Biochemist: The target is a bacterial Cof-type hydrolase of the HAD-IIB family, possibly one domain of it.

Target sequence: MICCVKEYSIEEVMEEQYKMSVETRILFTDLDGTLLNDHKEVTSGNQAAIDEALACGHKIVVCTGRPLASARVCAAKAGLDKEGCYVICFNGGQIYDPYHEKTVYGKTFSKETAAKIIGEAMKRDLHIQSYSDTHILSARDTEELHRYAKINQLPYKVVECAADVVPEDPYKLIAITPAEQKEKNICFQKEVISQYAGEVHSFFSNDCYQEIVPEGISKGFAVRWFCDYLGIPIENSVAAGDAQNDVEMLKAAHVGAVMCNAFPGIAEYGNYVTEHDNNHDGVAEIIHKFILKDA

Starting minibinder, 87 residues: SDTEDFVEDYARMYRENPEFFSEDDFSNEGIYRMARRFAGEKFGEDSPEQREFLIENGFLPSEDTSEEDRRRKRVKIQREIEDKLLE

Predicted structure:
């Protein structure tokens, strides 16, 4: 391996960078339904294949909708915090290097816009929150906050005002209602979020949660951006996924490997379907076939 | 009931590996994955009983259910799971 930031001869630097870009391959994989089995474990076969790929200098990237605080812990528990591992969190909004403990890419929206949105939610008695690198941030101590924090195993802070909920430009806000109050959240989308089209958009991940995110982010964008950032040709990229939120990633990578256990209709967005499912080393199959190229 | 057993199983899975759980596990897709696994282990993968369990909880259509009926069933089971985790 060679990195162009070290002092080598010019010939050595250029040759090693060329070899790295031609020979180095990168896997982008989702967790649930893909890398994790149905018992929330990385199978020993998947772990062995990942370790072999990393030993050969290939890159392994976990792609998730989770905020960084949650994604970092999950990646560490899965053994994916080693050199050569990366985390795409917030569905493509942030790319994090756990080995060097730094964010290498982030797309946020302005904290001024976020504070206005938070203020409007507070006027309507609608729970809304943001995230720091380590905590959920909220201006109110609500039941919705407590449920969310328990579910996500995240600590939270209750702060004084809307501006303190977003001390920095955020990757995401979530507006939460009980399911029986979903119409309040839908009205919030139509009346408030719509006024910021072009900077943010929102969607409902379930009857309770409206996720408010920067315009233009996706797992597909993150695949293309990160390959370019690392100097890895898109032709050396592989994506693995099973669900609708993986479609952009599967389409962006050169190999779009769809798990055989994928939800109906997902296979049309890839160019390979695994023989083995997420319980039986499906990701290991992908690694050996397209990353290591020894199967 | 089988649904009560599922809620207990979900809570057990959560308690054993809380770091792997997030808001996505409480989406329709996340609960479906857990319900499908539970029923497959209990009744047999691809069995009629697995399918009936998934229909009963609003995850699969049947001739006798509307989308609104299925949605109400999914909201109900989501609430039961959340309440169990908060105990």
């Amino acid at each position: 391996m060679i990195c162009c930031v070290k002092e080598y001869s010019i010939e050595e630097v250029m040759e090693e960078q060329y070899k790295m870009s031609v020979e180095t391959r990168i896997l982008f994989t989702d967790l649930d339904g893909t890398l994790l089995n149905d018992h929330k474990e990385v199978t020993s076969g998947n772990q062995a294949a990942i370790d072999e790929a990393l030993a050969c200098g290939h890159k392994i990237v976990v792609c998730t909708g989770r905020p960084l605080a949650s994604a970092r812990v999950c990646a560490a528990k899965a053994g994916l915090d080693k050199e050569g591992c990366y985390v795409i969190c917030f569905n493509g909004g942030q790319i994090y290097d756990p080995y060097h403990e730094k964010t290498v890419y982030g797309k946020t929206f302005s904290k001024e816009t976020a504070a206005k949105i938070i203020g409007e939610a507070m006027k309507r008695d609608l729970h809304i929150q943001s995230y720091s690198d380590t905590h959920i941030l909220s201006a109110r101590d609500t039941e919705e906050l407590h449920r969310y924090a328990k579910i996500n195993q995240l600590p939270y802070k209750v702060v004084e005002c809307a501006a303190d909920v977003v001390p920095e430009d955020p990757y995401k806000l979530i507006a939460i209602t009980p399911a029986e109050q979903k119409e309040k959240n839908i009205c919030f989308q139509k009346e408030v979020i719509s006024q910021y089209a072009g900077e943010v958009h929102s969607f409902f991940s379930n009857d309770c949660y409206q996720e408010i995110v920067p315009e233009g982010i996706s797992k597909g964008f993150a695949v293309r951006w990160f390959c370019d950032y690392l100097g890895i040709p898109i032709e050396n990229s592989v994506a693995a996924g099973d669900a609708q939120n993986d479609v952009e990633m599967l389409k962006a990578a050169h190999v779009g490997a769809v798990m055989c256990n994928a939800f109906p209709g997902i296979a049309e967005y890839g160019n390979y379907v695994t023989e083995h499912d997420n319980n039986h080393d499906g990701v290991a199959e992908i690694i050996h076939k397209f990353i290591l190229k020894d199967a | 009931s089988d649904t009560e057993d599922f809620v207990e199983d979900y809570a057990r899975m959560y308690r054993e590996n809380p770091e792997f759980f997030s808001e996505d596990d409480f989406s329709n897709e996340g609960i479906y994955r857990m319900a499908r696994r539970f029923a497959g282990e209990k009744f047999g993968e691809d069995s009629p009983e697995q399918r009936e369990f998934l229909i009963e909880n609003g995850f699969l259509p049947s001739e006798d259910t509307s989308e609104e009926d299925r949605r109400r069933k999914r909201v109900k089971i989501q609430r039961e799971i959340e309440d169990k985790l908060l105990e």

What is the site like?

Structural biologist: It spans acidic target loops around D32, D38 and D242, a patch formed by L36, K40, C74 and K77, and a helix bearing R147 and I151. All structures and binding effects here are computed, not measured.

Biochemist: We begin with the binder's F to Q at position 20 and R to K at position 33. What happens?

Structural biologist: A large predicted loss. Lysine preserves the salt bridge to target D242, but glutamine gives up the ring's packing against L36, C74, K77 and A78. That patch may disfavor a polar side chain.

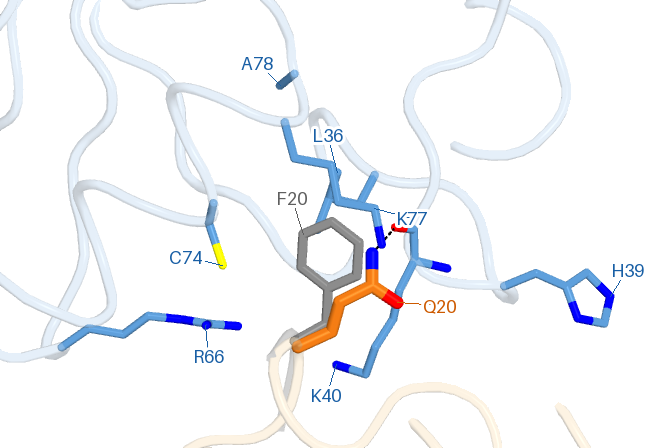
F to Q at position 20, old side chain gray and new orange, with target L36, K40, C74 and K77 in blue. Each close-up shows one of several predicted models, with close polar atoms joined by dashes; a bond that most other predictions lack is treated as absent in the text.

Biochemist: What about R to E at position 33 and R to Y at position 37?

Structural biologist: Computed binding goes down sharply, and no reliable pose emerges. The arginines lay against target D32, D242 and D38, so charge repulsion plausibly contributes.

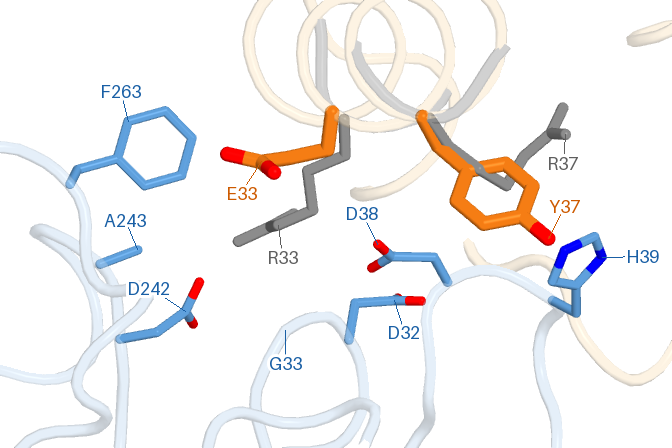
R to E at position 33 and R to Y at position 37, overlaid on the earlier pose beside target D32, D38 and D242.

Biochemist: F to Y at position 26, R to K at 37, E to D at 82 and D to E at 83?

Structural biologist: They are predicted to weaken binding greatly. Both salt bridges to target R147 disappear, and lysine misses target H39. Every charge is conserved, which suggests that reach and shape matter.

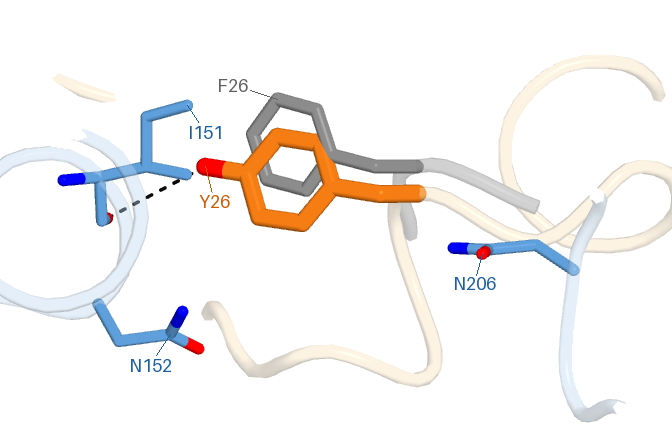
F to Y at position 26, with target I151, N152 and N206.

Biochemist: S to E at position 22, E to V at 23, D to W at 25 and R to Y at 79?

Structural biologist: Computed binding goes down. Salt bridges to target K172, K40 and E180 vanish, along with a hydrogen bond to Y148, and the replacement packing apparently cannot compensate.

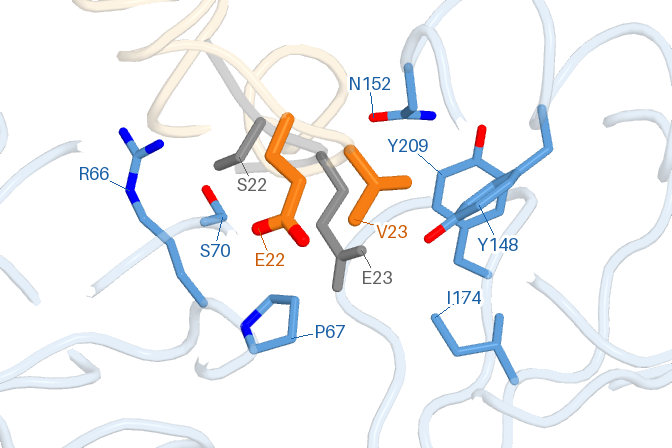
S to E at position 22 and E to V at 23, with target R66 and Y148.

Biochemist: How do R to M at position 37 and R to H at 79 fare?

Structural biologist: The predicted loss is large. Methionine still touches target D38, but lacks a complementary charge and loses H39. Histidine forfeits the salt bridge to target E180.

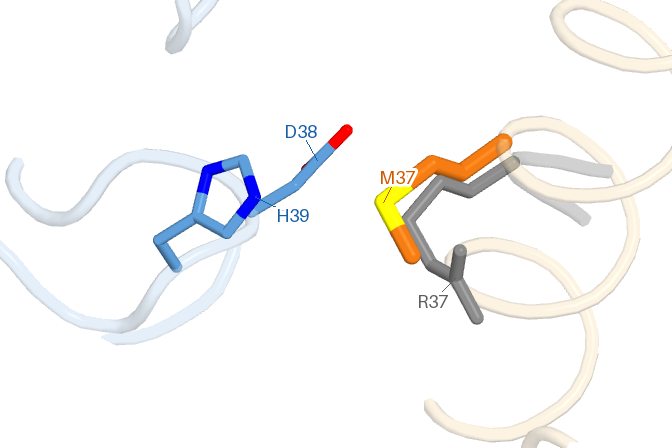
R to M at position 37, with target D38 and H39.

Biochemist: And F to L at positions 20 and 26?

Structural biologist: Computed binding is essentially unchanged, so the baseline stays. The leucines retain target K40 and I151, respectively, though packing on L36, C74, K77 and A78 goes. Hydrophobic character may matter more than the rings.

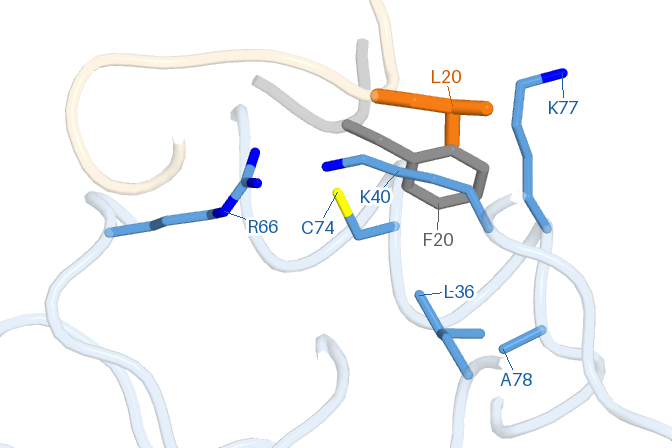
F to L at position 20, with target L36, K40 and C74.

Biochemist: E to R at position 19 with F to Q at 21?

Structural biologist: This pair is predicted to destabilize the complex. Reversing the charge removes a salt bridge to target K77, while glutamine loses the ring's contact with target K40.

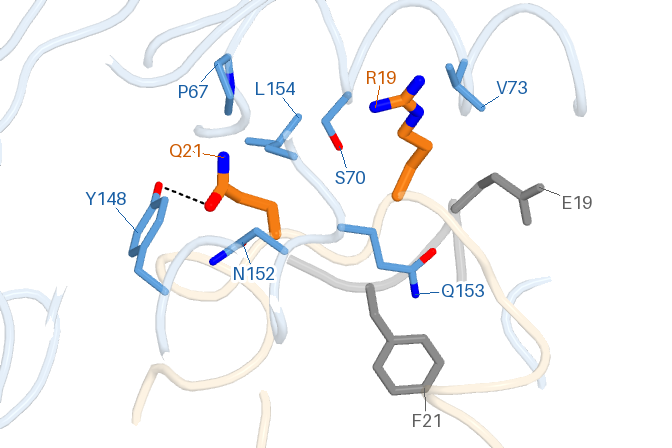
E to R at position 19 and F to Q at 21, with target S70, V73 and N152.

Biochemist: F to P at position 20 and Q to E at 78?

Structural biologist: Computed binding goes down steeply. Glutamate gains a hydrogen bond to target N206, but proline keeps only K40 of the ring's packing partners and may also distort the binder's loop.

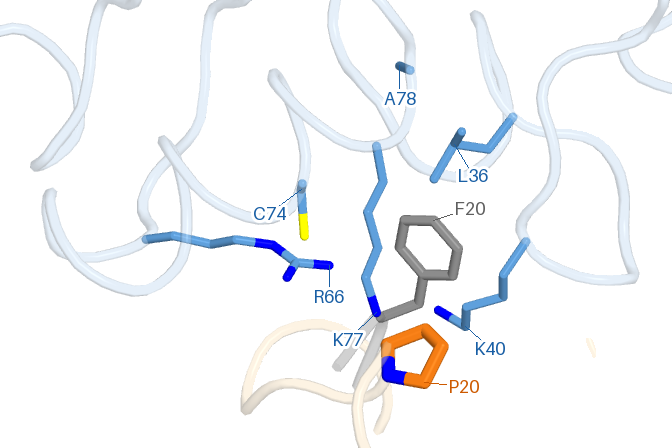
F to P at position 20, with target L36, K40 and R66.

Biochemist: What comes of N to Q at position 17 and R to L at 37?

Structural biologist: A large predicted loss. The longer amide drops the hydrogen bond to target K77, and leucine sits uncharged against target D38 without reaching H39.

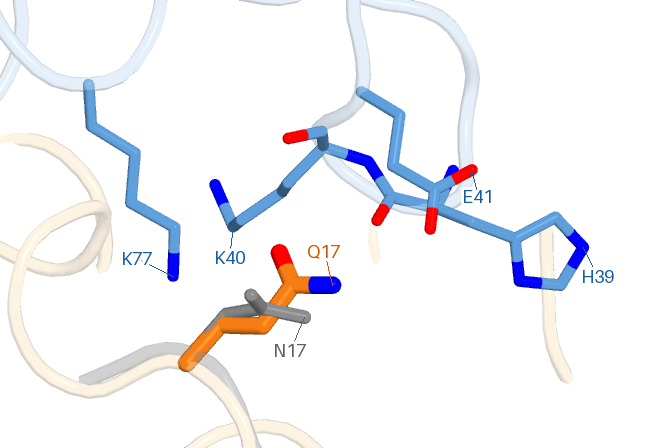
N to Q at position 17, with target K40 and K77.

Biochemist: F to Q at position 20, now with E to F at 29?

Structural biologist: This round is predicted to weaken binding severely. The new ring spreads over target A243, N245 and F263, but glutamine again abandons L36 and C74. Both rounds containing it fare similarly, which casts suspicion on it without isolating it.

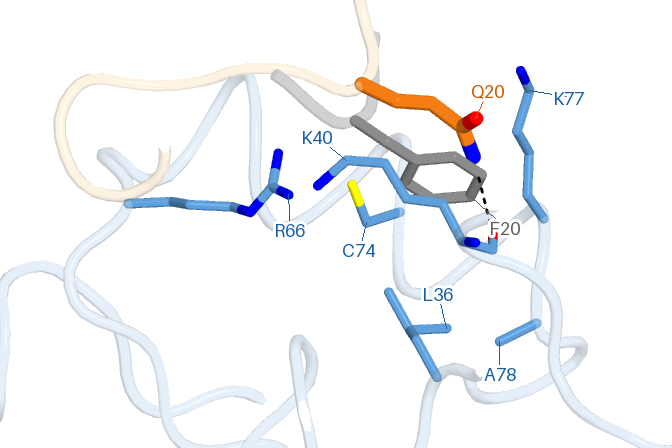
F to Q at position 20, with target L36, C74 and A78.

Biochemist: M to H at position 13, S to L at 22, F to V at 26 and R to Q at 37?

Structural biologist: Computed binding falls a long way. Leucine adds packing on target S70 and N152, but binder positions 13 and 37 both release target H39, and valine seems too short for I151.

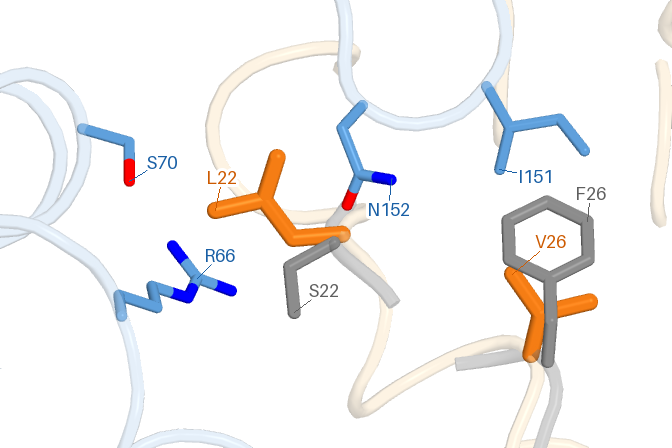
S to L at position 22 and F to V at 26, with target R66 and I151.

Biochemist: R to M at positions 33 and 71?

Structural biologist: That brings a predicted loss. The methionines pack against target F263, K182 and D207, but neutral side chains cannot replace the salt bridges to D242 and D207.

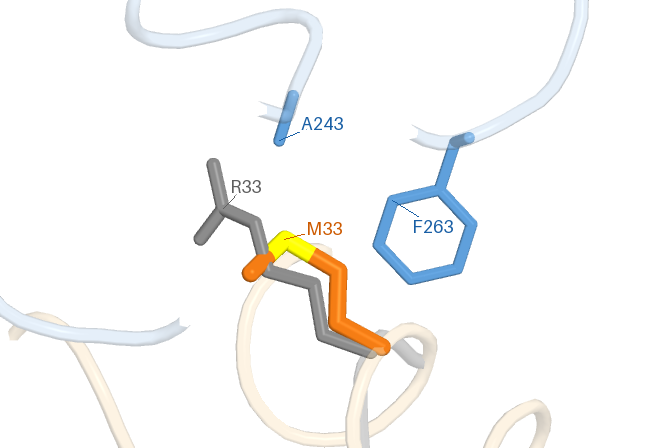
R to M at position 33, with the old binder overlaid on the new pose beside target A243 and F263.

Biochemist: R to T at position 33 and R to Q at 37?

Structural biologist: They are predicted to destabilize the complex greatly, leaving the binder's placement uncertain. Removing both positive charges probably leaves the target's acidic loops poorly matched.

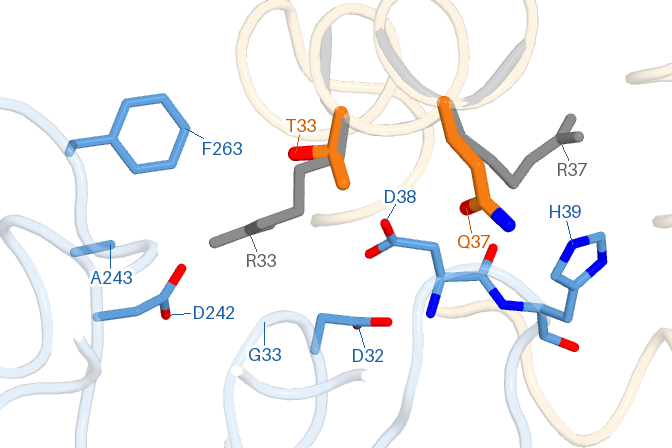
R to T at position 33 and R to Q at 37, overlaid on the earlier pose beside target D38 and D242.

Biochemist: S to R at position 22 and Y to W at 32?

Structural biologist: Computed binding goes down. Tryptophan adds target A262 and P264, and arginine hydrogen-bonds to target S70 and N152. However, its charge lands near target R66, and repulsion may outweigh those additions.

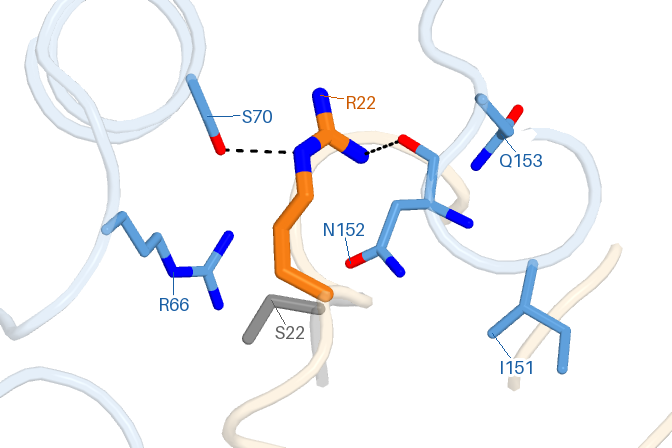
S to R at position 22, with target R66, S70 and N152.

Biochemist: E to Q at position 29 and V to I at 75?

Structural biologist: A predicted gain, and this becomes the baseline. The side chains still rest on target F263 and A179, respectively, so the contacts do not explain it. Shedding negative charge near acidic loops, or adding hydrophobic bulk, might help.

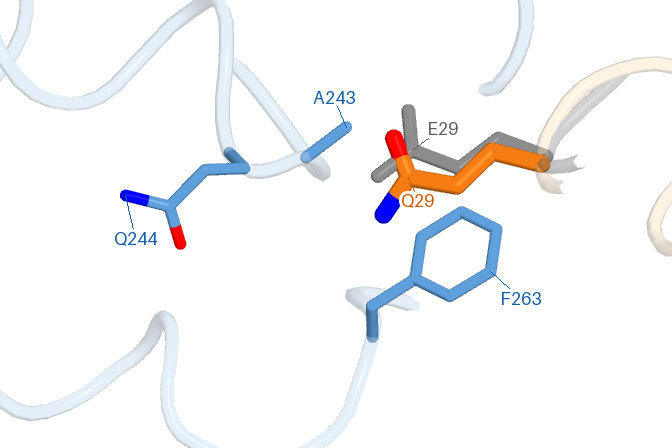
E to Q at position 29, with target A243, Q244 and F263.

Biochemist: On that baseline, E to G at position 19 and S to G at 22?

Structural biologist: Computed binding goes up, and both carry forward. The salt bridge to target K77 and packing on R66 fade, but binder Y14, G19, F20 and F21 gain backbone hydrogen bonds to target Q153. Glycine's flexibility may let the loop settle differently.

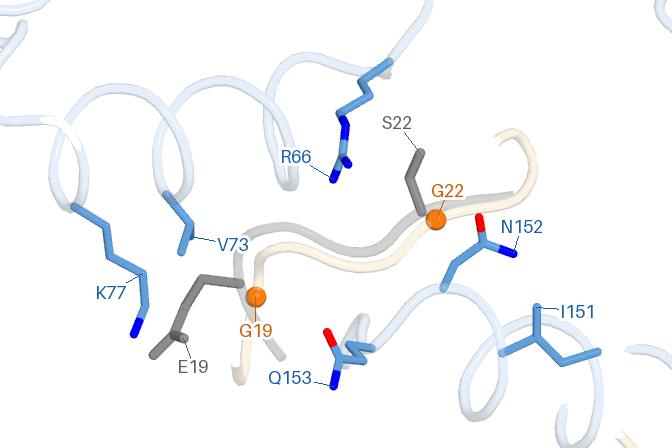
E to G at position 19 and S to G at 22, with target R66, K77 and Q153.

Biochemist: Y to F at position 10, R to E at 12, E to M at 23 and I to M at 31?

Structural biologist: Together they are predicted to strengthen binding, and all are kept. Only position 23 steadily touches the target. Methionine there loses the hydrogen bond to target Y148 but retains N152 and Y209, perhaps relieving repulsion from E211. Binder R71 and D83 also regain salt bridges, so no single substitution earns the credit.

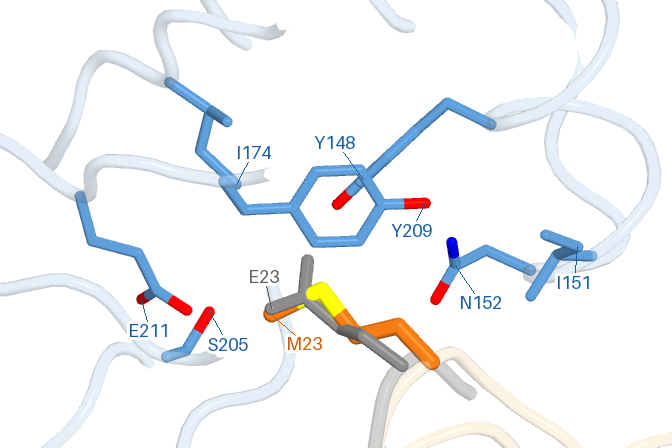
E to M at position 23, with target Y148, Y209 and E211.

Biochemist: Which design is best overall?

Structural biologist: This last one, which combines the substitutions of the last three rounds for a large predicted gain over the start.

Final sequence: SDTEDFVEDFAEMYRENPGFFGMDDFSNQGMYRMARRFAGEKFGEDSPEQREFLIENGFLPSEDTSEEDRRRKRIKIQREIEDKLLE

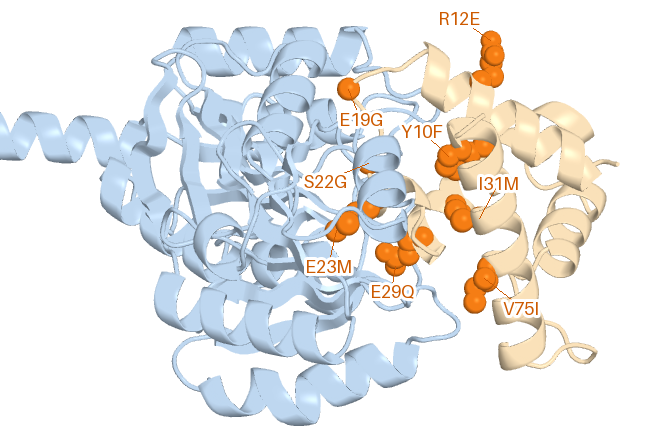
The final complex, target pale blue and binder pale orange, with side chains that differ from the start as orange spheres.

Biochemist: So what does this target want from a binder?

Structural biologist: The predictions favor arginines at binder positions 33 and 37, facing target D242, D38 and H39, and another at 71 facing target D207. They also favor keeping binder E82 and D83 against target R147, and binder D25 against target K40 and R66.

In the binder's loop, they favor phenylalanine or leucine at 20 and 26, glycines at 19 and 22, and methionine at 23. In its helices, glutamine at 29 paired with isoleucine at 75 is preferred.

They disfavor replacing those arginines, putting glutamine or proline at 20, or placing positive charge beside target R66. Since every round combines substitutions, each preference remains an inference.